A phenylalanine lay at the middle of the site on the target, an RNA polymerase sigma factor 70 region 4 type 2 domain-containing protein from a Planctomycetota bacterium. The binder was a 71-residue, three-helix miniprotein. All structures and outcomes described here were predicted by computer, and none came from an assay.

Target sequence: MLGSPILDHTAARTPSLDLRRGVRRDFAERLVERAKHLPEPDRYLIEGVFRDGRSIAELSAMWGEHPERGRSPKALRRRLHRLVDRLNSPRYLFVAEYRDRWAPTRRRVATACVLHGMSLREAAEALGTSLHTVRRHFDAVSEIVEAMRGGVVS

Starting binder: EDLYEKLAQALFYVEYEDDESSDIDDKTIDKYFDQIANAKDEEEKIRILKRFYRYLKRLRREAERREEEER

Modelled complex:
Amino acid sequence: MLGSPILDHTAARTPSLDLRRGVRRDFAERLVERAKHLPEPDRYLIEGVFRDGRSIAELSAMWGEHPERGRSPKALRRRLHRLVDRLNSPRYLFVAEYRDRWAPTRRRVATACVLHGMSLREAAEALGTSLHTVRRHFDAVSEIVEAMRGGVVS
Amino acid sequence: EDLYEKLAQALFYVEYEDDESSDIDDKTIDKYFDQIANAKDEEEKIRILKRFYRYLKRLRREAERREEEER
Repeated sequence: MLGSPILDHTAARTPSLDLRRGVRRDFAERLVERAKHLPEPDRYLIEGVFRDGRSIAELSAMWGEHPERGRSPKALRRRLHRLVDRLNSPRYLFVAEYRDRWAPTRRRVATACVLHGMSLREAAEALGTSLHTVRRHFDAVSEIVEAMRGGVVS
Repeated sequence: EDLYEKLAQALFYVEYEDDESSDIDDKTIDKYFDQIANAKDEEEKIRILKRFYRYLKRLRREAERREEEER
């Protein structure tokens, strides 16, 4: 009775297996929470993959020819990778946390360029302001983010 | 910490790829997690995490090169 083989095998439900599963779960939960600041089509992509556990092929088939979400599997995968990179970037995290502390113009520029991924020119057009103004605020946000990261190994 | 986040992102790119051409070896990934779980101190854990992260990044870069060559 001592040293049951079943106990030895079940004792191999090891910290490593729990760690791997936990890393995956924590990553998914973080991305879904961060995705709340994305435009709706992008948020749906992140939620579909990380909350609902769907493959790119499933999402492509489900959305088909939808005007905003419909893309080929290859295009969706490329967009997913870009969104995951954005959601994990220090700039995204900083803007998501701090934008409400800024004056309206800087907040809007940071939201359009950093959270929604617009170019400076797209943001200028969308906000009805000059490219110079957008660049000035974007550069200021970038400088603040770099100052926050000072001395941090990345 | 930040290294765990980088690791999780790198692991996502490797695991989520829906292809049969992946060079990923689940045994290798499990070995790295075993090493992390059994690390004797934080310095060893960080060293293993960095090595594991570099391995995952290499796999992702190789997969991207294959996709570019197929064009």

That phenylalanine, Phe27, formed a nonpolar patch with the target's Phe50, Leu80 and Val84, which the binder's helix 1 covered. Helix 2 lay against target Pro15, Ser16, Leu19 and Arg20. Each step applied several swaps to the parent, the best design up to that point.

Step 1, F12E+D34T+R60Q, gave a large predicted loss. Binder Phe12 had rested on the nonpolar patch, Asp34 had hydrogen-bonded to target Ser16, and Arg60 had paired with target Asp85. The variant could not be placed reliably. A carboxylate facing the patch was a likely cause, although the swaps were not separated.

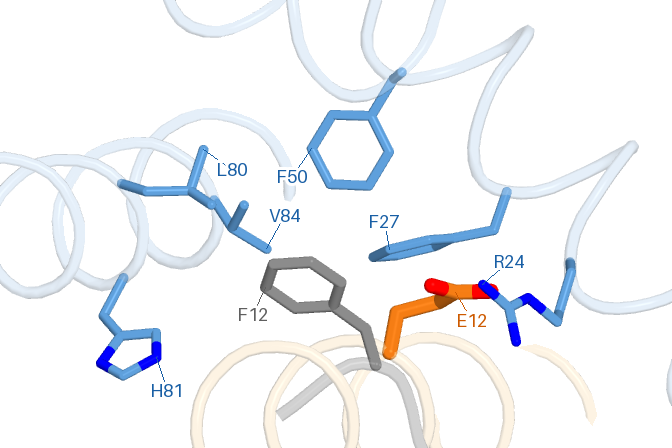
F12E is shown near target Phe27, Phe50, Leu80 and Val84, with the old side chain gray, the new one orange and target residues blue. In every panel, a dashed line is a polar contact in that particular model; the text counts only contacts that most of the models share.

With F12R+Y16M+E17G in step 2, computed binding fell sharply, and no dependable complex emerged. Position 12 again received a charge, this time positive. The swaps also removed Tyr16, which had touched target Ile56 and Leu80 and hydrogen-bonded to nearby backbone, and Glu17, the partner of target Arg77 and His81.

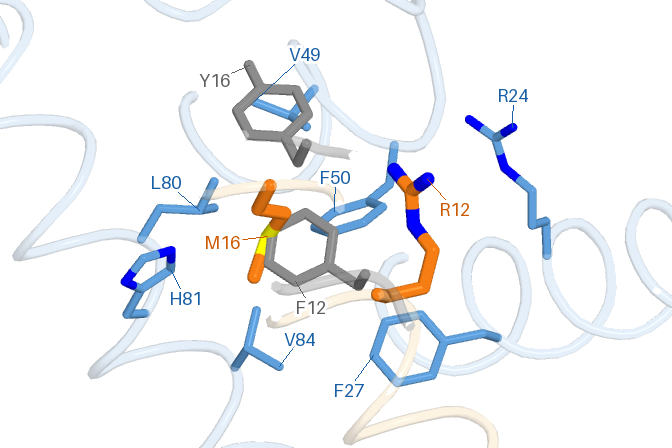
Y16M and F12R are shown with target Phe27, Val49, Phe50 and Leu80.

Step 3, D2E+K6H, was predicted to be harmful. Neither position held a steady contact before or after, so direct interactions did not explain the result. Elsewhere, binder Glu17 lost its salt bridge to target Arg77, and binder Phe33 no longer touched target Ser16.

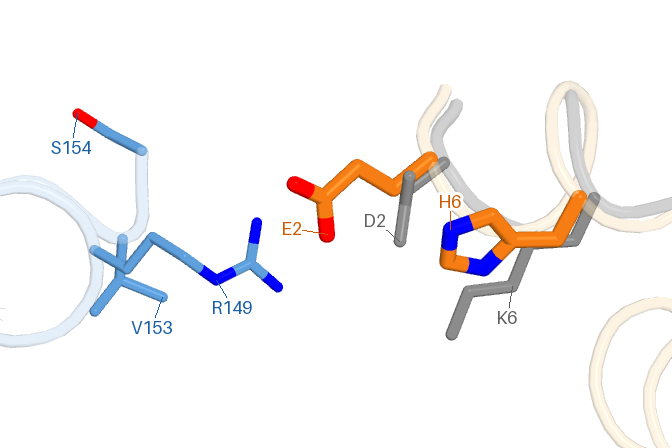
D2E and K6H appear with target Arg149, Val153 and Ser154.

In step 4, F12W+A37V made the modelled interaction stronger. Trp12 kept the phenylalanine's partners and also reached target His81, while Val37 added target Leu19 to the alanine's contacts with Pro15 and Ser16. Either larger nonpolar side chain may have filled its space better, offsetting a lost Tyr16 hydrogen bond to the backbone of target Arg54 and reduced packing by Asp34. This variant became the parent.

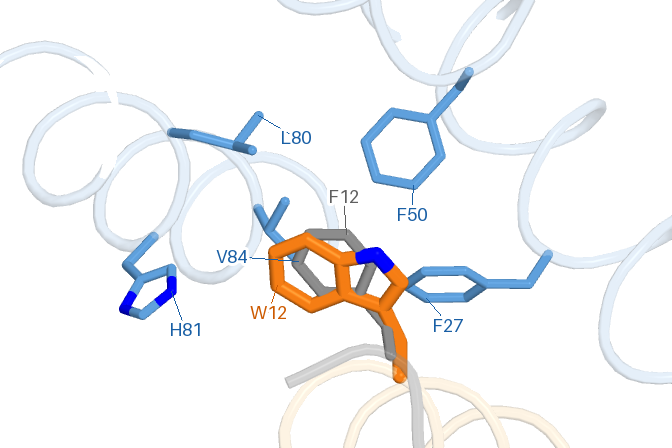
F12W is shown among target Phe27, Phe50, Leu80, His81 and Val84.

Step 5, A8G+Q9K, left computed binding about level. Gly8 only grazed target Phe27, against which the alanine had packed. Lys9 replaced the glutamine's hydrogen bond to target Asp85 with a salt bridge, but lost target Val84, and binder Arg60 gave up its own bridge to Asp85. One cation may simply have displaced another, and the parent was kept.

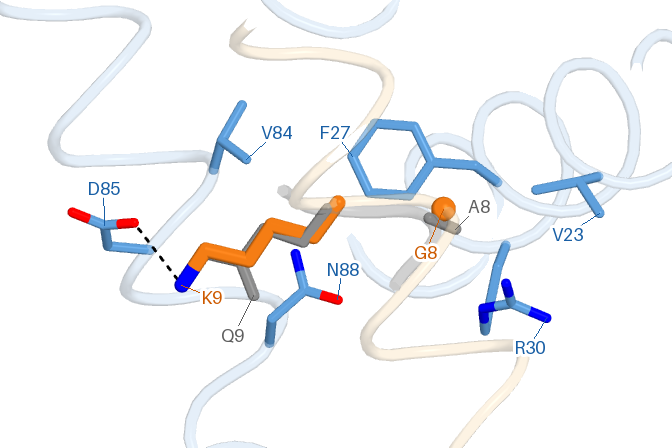
Q9K and A8G are drawn with target Phe27, Val84, Asp85 and Asn88.

Y13A+E15K+F33Y, in step 6, was expected to hurt severely, and the binding position became uncertain. Binder Tyr13 had hydrogen-bonded to target His81 and Asp85, Glu15 had bridged target Arg20 and Arg24, and Phe33 had lain on target Ser16, Leu19 and Arg20. A lysine facing those arginines could have been repelled, though the lost tyrosine or the added hydroxyl at position 33 may also have contributed.

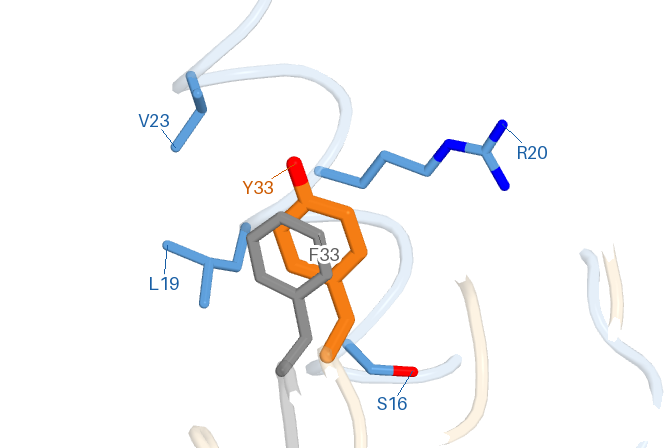
F33Y is shown beside target Ser16, Leu19, Arg20 and Val23.

Step 7 introduced E5M+E17Q+F33E and brought a large predicted loss, with no trustworthy placement. It removed the acids that paired with target Arg34 and Arg77 and put a charge where Phe33 had covered target Leu19. Having Arg20 nearby was evidently not enough to rescue this combination.

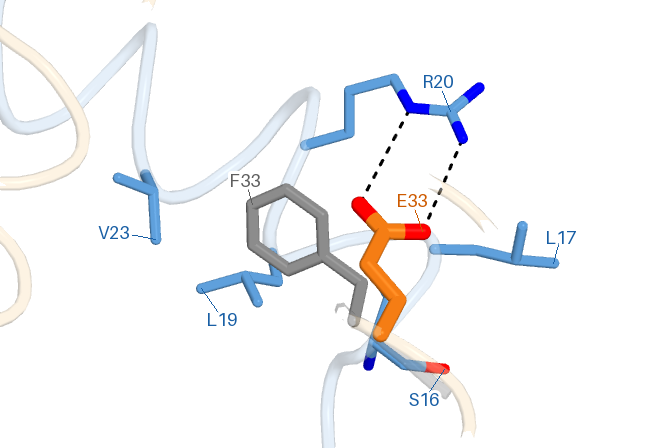
F33E is drawn with target Ser16, Leu19, Arg20 and Val23.

After Y13W+F33D+V37Q in step 8, the modelled interaction was far weaker and its geometry unresolved. Both helix 2 swaps put polar groups where nonpolar ones had covered target Leu19, a plausible penalty. Tryptophan at position 13 also lacked the tyrosine's hydroxyl.

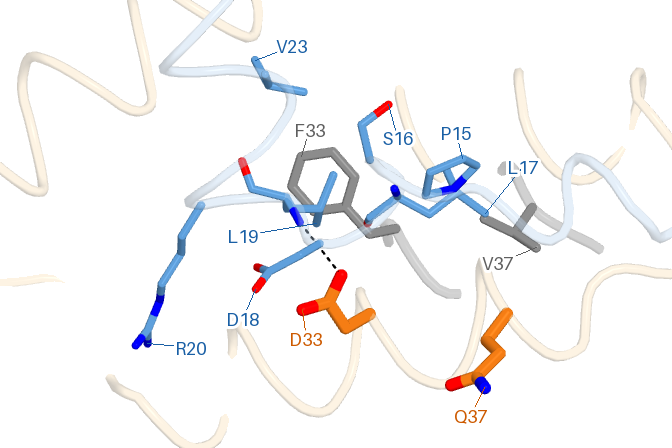
F33D and V37Q appear with target Pro15, Ser16, Leu19 and Arg20.

For E20Y+F33R+V37A in step 9, computed binding went far down, again without a reliable complex. Binder Glu20 had only brushed target Arg77, and alanine at position 37 had been tolerated in the starting design. Suspicion therefore fell on Arg33, which replaced a ring with a positive charge beside target Arg20.

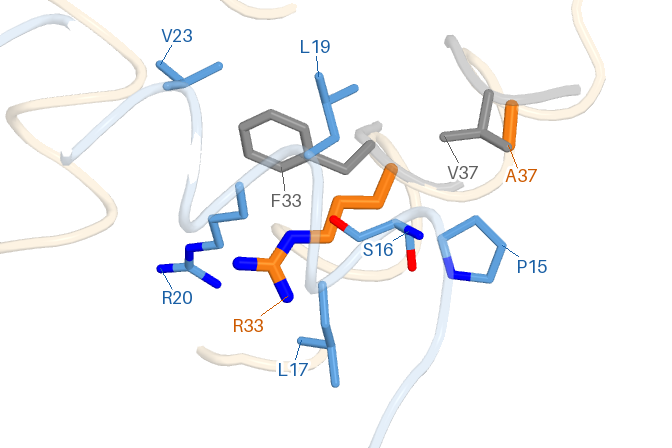
F33R and V37A, laid onto the parent's pose, are shown with target Pro15, Ser16, Leu19 and Arg20.

Step 10, W12V+F33V+V37Y, was predicted to be very harmful, and the binder found no well-defined position. Valine kept positions 12 and 33 nonpolar but was probably too short to cover what the rings had. Tyrosine may also have crowded target Pro15 and Ser16.

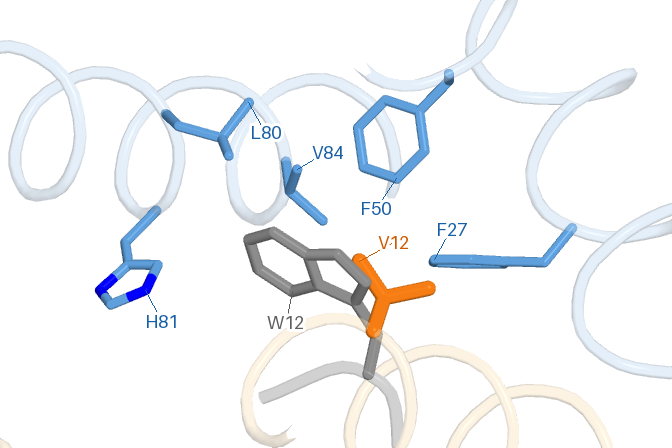
W12V is drawn with target Phe27, Phe50, Leu80, His81 and Val84.

Q9L+I24E produced a predicted gain in step 11. Leu9 still lay against target Phe27 and Asn88, but gave up the glutamine's contact with Val84 and hydrogen bond to Asp85. Position 24 made no lasting contact in either form. The contacts thus did not account for the gain, though leucine may have suited Phe27 better, or the added acid the arginine-rich surface. Both swaps were carried forward.

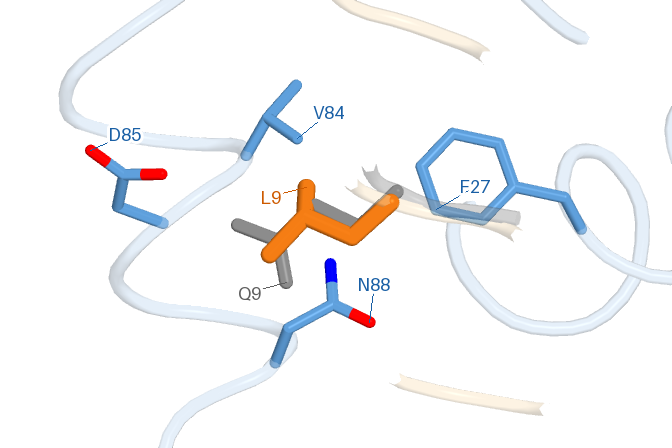
Q9L is shown with target Phe27, Val84, Asp85 and Asn88.

Step 12, Y13K+Y16S+R66I, was predicted to be harmless but no improvement, so the parent stayed. Lys13 traded the tyrosine's packing and hydrogen bonds for a salt bridge to target Asp85. Ser16 of the binder lost the tyrosine's contact with target Leu80 but made a backbone hydrogen bond to target Arg77, and position 66 stayed off the interface. Neither tyrosine appeared indispensable.

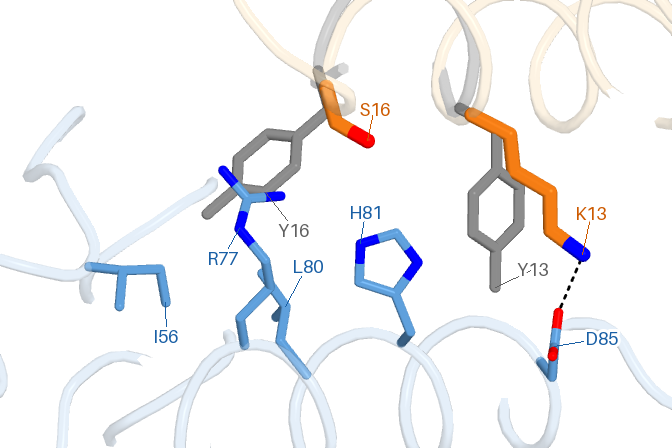
Y16S and Y13K appear with target Arg77, Leu80, His81 and Asp85.

With E1M+Y13K+A63L in step 13, computed binding went up. Lys13 again paired with target Asp85, this time with Tyr16 retained. Met1 settled against target Asn88, where the glutamate had made no steady contact, and position 63 remained away from the target. The credit could not be assigned to one swap, and all three entered the parent.

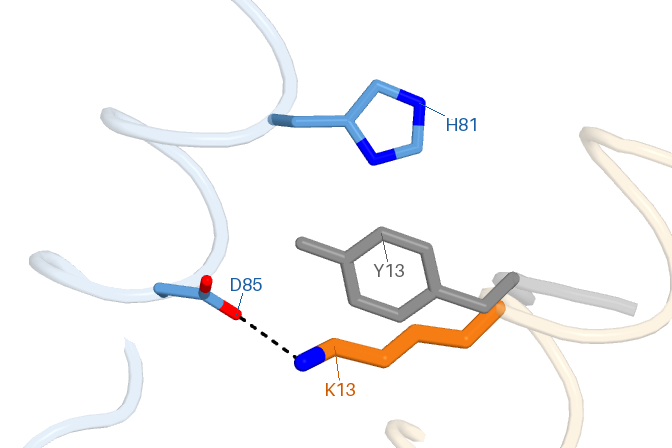
Y13K is drawn with target His81 and Asp85.

Step 14, L7V+A8G+E62K, made little difference to the modelled interaction and was not adopted. Positions 7 and 62 had no stable target contacts before or after. Gly8 again made only glancing contact with target Phe27, while binder Tyr4 gained packing on target Val23 and a hydrogen bond to target Asp26, perhaps in compensation.

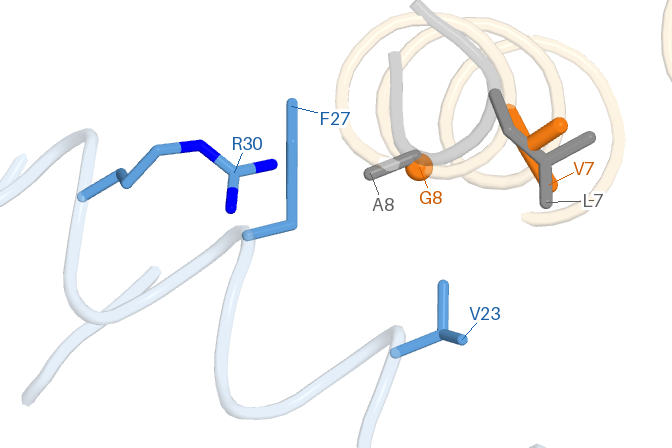
A8G and L7V are shown with target Val23, Phe27 and Arg30.

W12V+D26Y, in step 15, caused a large predicted loss. Val12 still touched target Phe27 and Phe50 but no longer reached Leu80, His81 or Val84. Tyr26 only skimmed target Arg20, with which the aspartate had formed a salt bridge. Binder Ile29 and Met1 also lost their contacts, although Tyr16 picked up target Phe50. An underfilled patch and a missing charge pair could both have contributed.

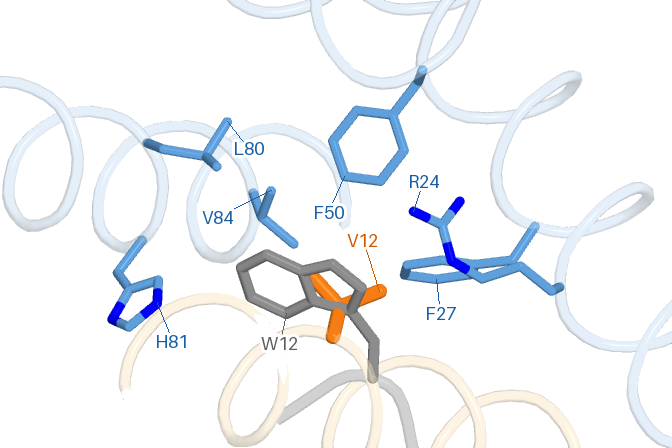
W12V appears with target Phe27, Phe50, Leu80 and Val84.

In step 16, A8S+K13L+E15Q weakened the modelled interaction. Leu13 lost the salt bridge to target Asp85 and scarcely touched His81. Gln15 offered only a hydrogen bond to target Arg20 in place of bridges to Arg20 and Arg24, and Ile29 slipped off Arg20. Ser8 kept target Phe27 and gained a hydrogen bond to Arg30, and binder Tyr4 again engaged the target, but these additions apparently did not repay the lost charge pairs.

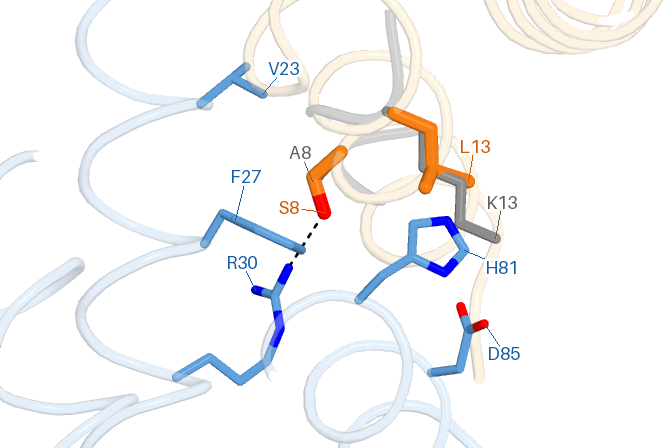
A8S and K13L are drawn with target Phe27, Arg30, His81 and Asp85.

The best design came from step 13 and differed from the start by E1M+Q9L+F12W+Y13K+I24E+A37V+A63L. It showed a large predicted gain over the start and a confidently modelled interface.

Final binder: MDLYEKLALALWKVEYEDDESSDEDDKTIDKYFDQIVNAKDEEEKIRILKRFYRYLKRLRRELERREEEER

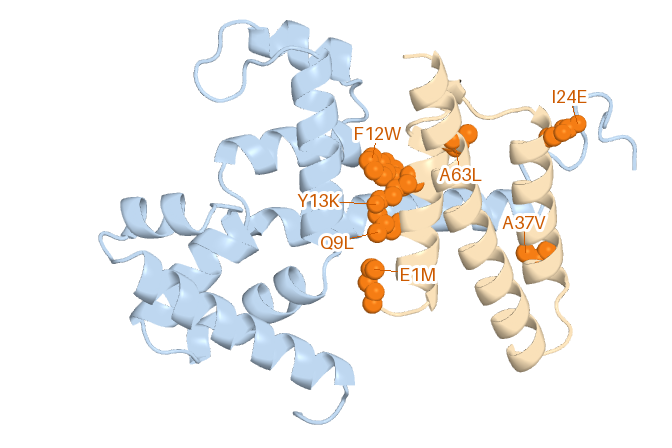
The final complex is shown with the target pale blue, the binder pale orange and the side chains changed from the start as orange spheres.

The predictions favored a binder with large aromatic side chains at two positions: Trp12 on target Phe27, Phe50, Leu80, His81 and Val84, and Phe33 on target Ser16, Leu19, Arg20 and Val23. Every variant that put a charge or a valine at either position, or tyrosine at 33, suffered a large predicted loss, although always alongside other swaps. The favored design flanked these rings with nonpolar Leu9, Ile36 and Val37, whereas positions 8 and 16 tolerated smaller residues.

Around this core, the predictions favored complementary charges. Binder Glu15, Asp26 and Asp30 met target Arg20, with Glu15 also reaching Arg24. Glu5 paired with target Arg30 and Arg34, Glu17 with target Arg77, and Lys13 with target Asp85. The changes to avoid, by these predictions, were shrinking or charging the two rings and removing or reversing the acids that faced the target's arginines.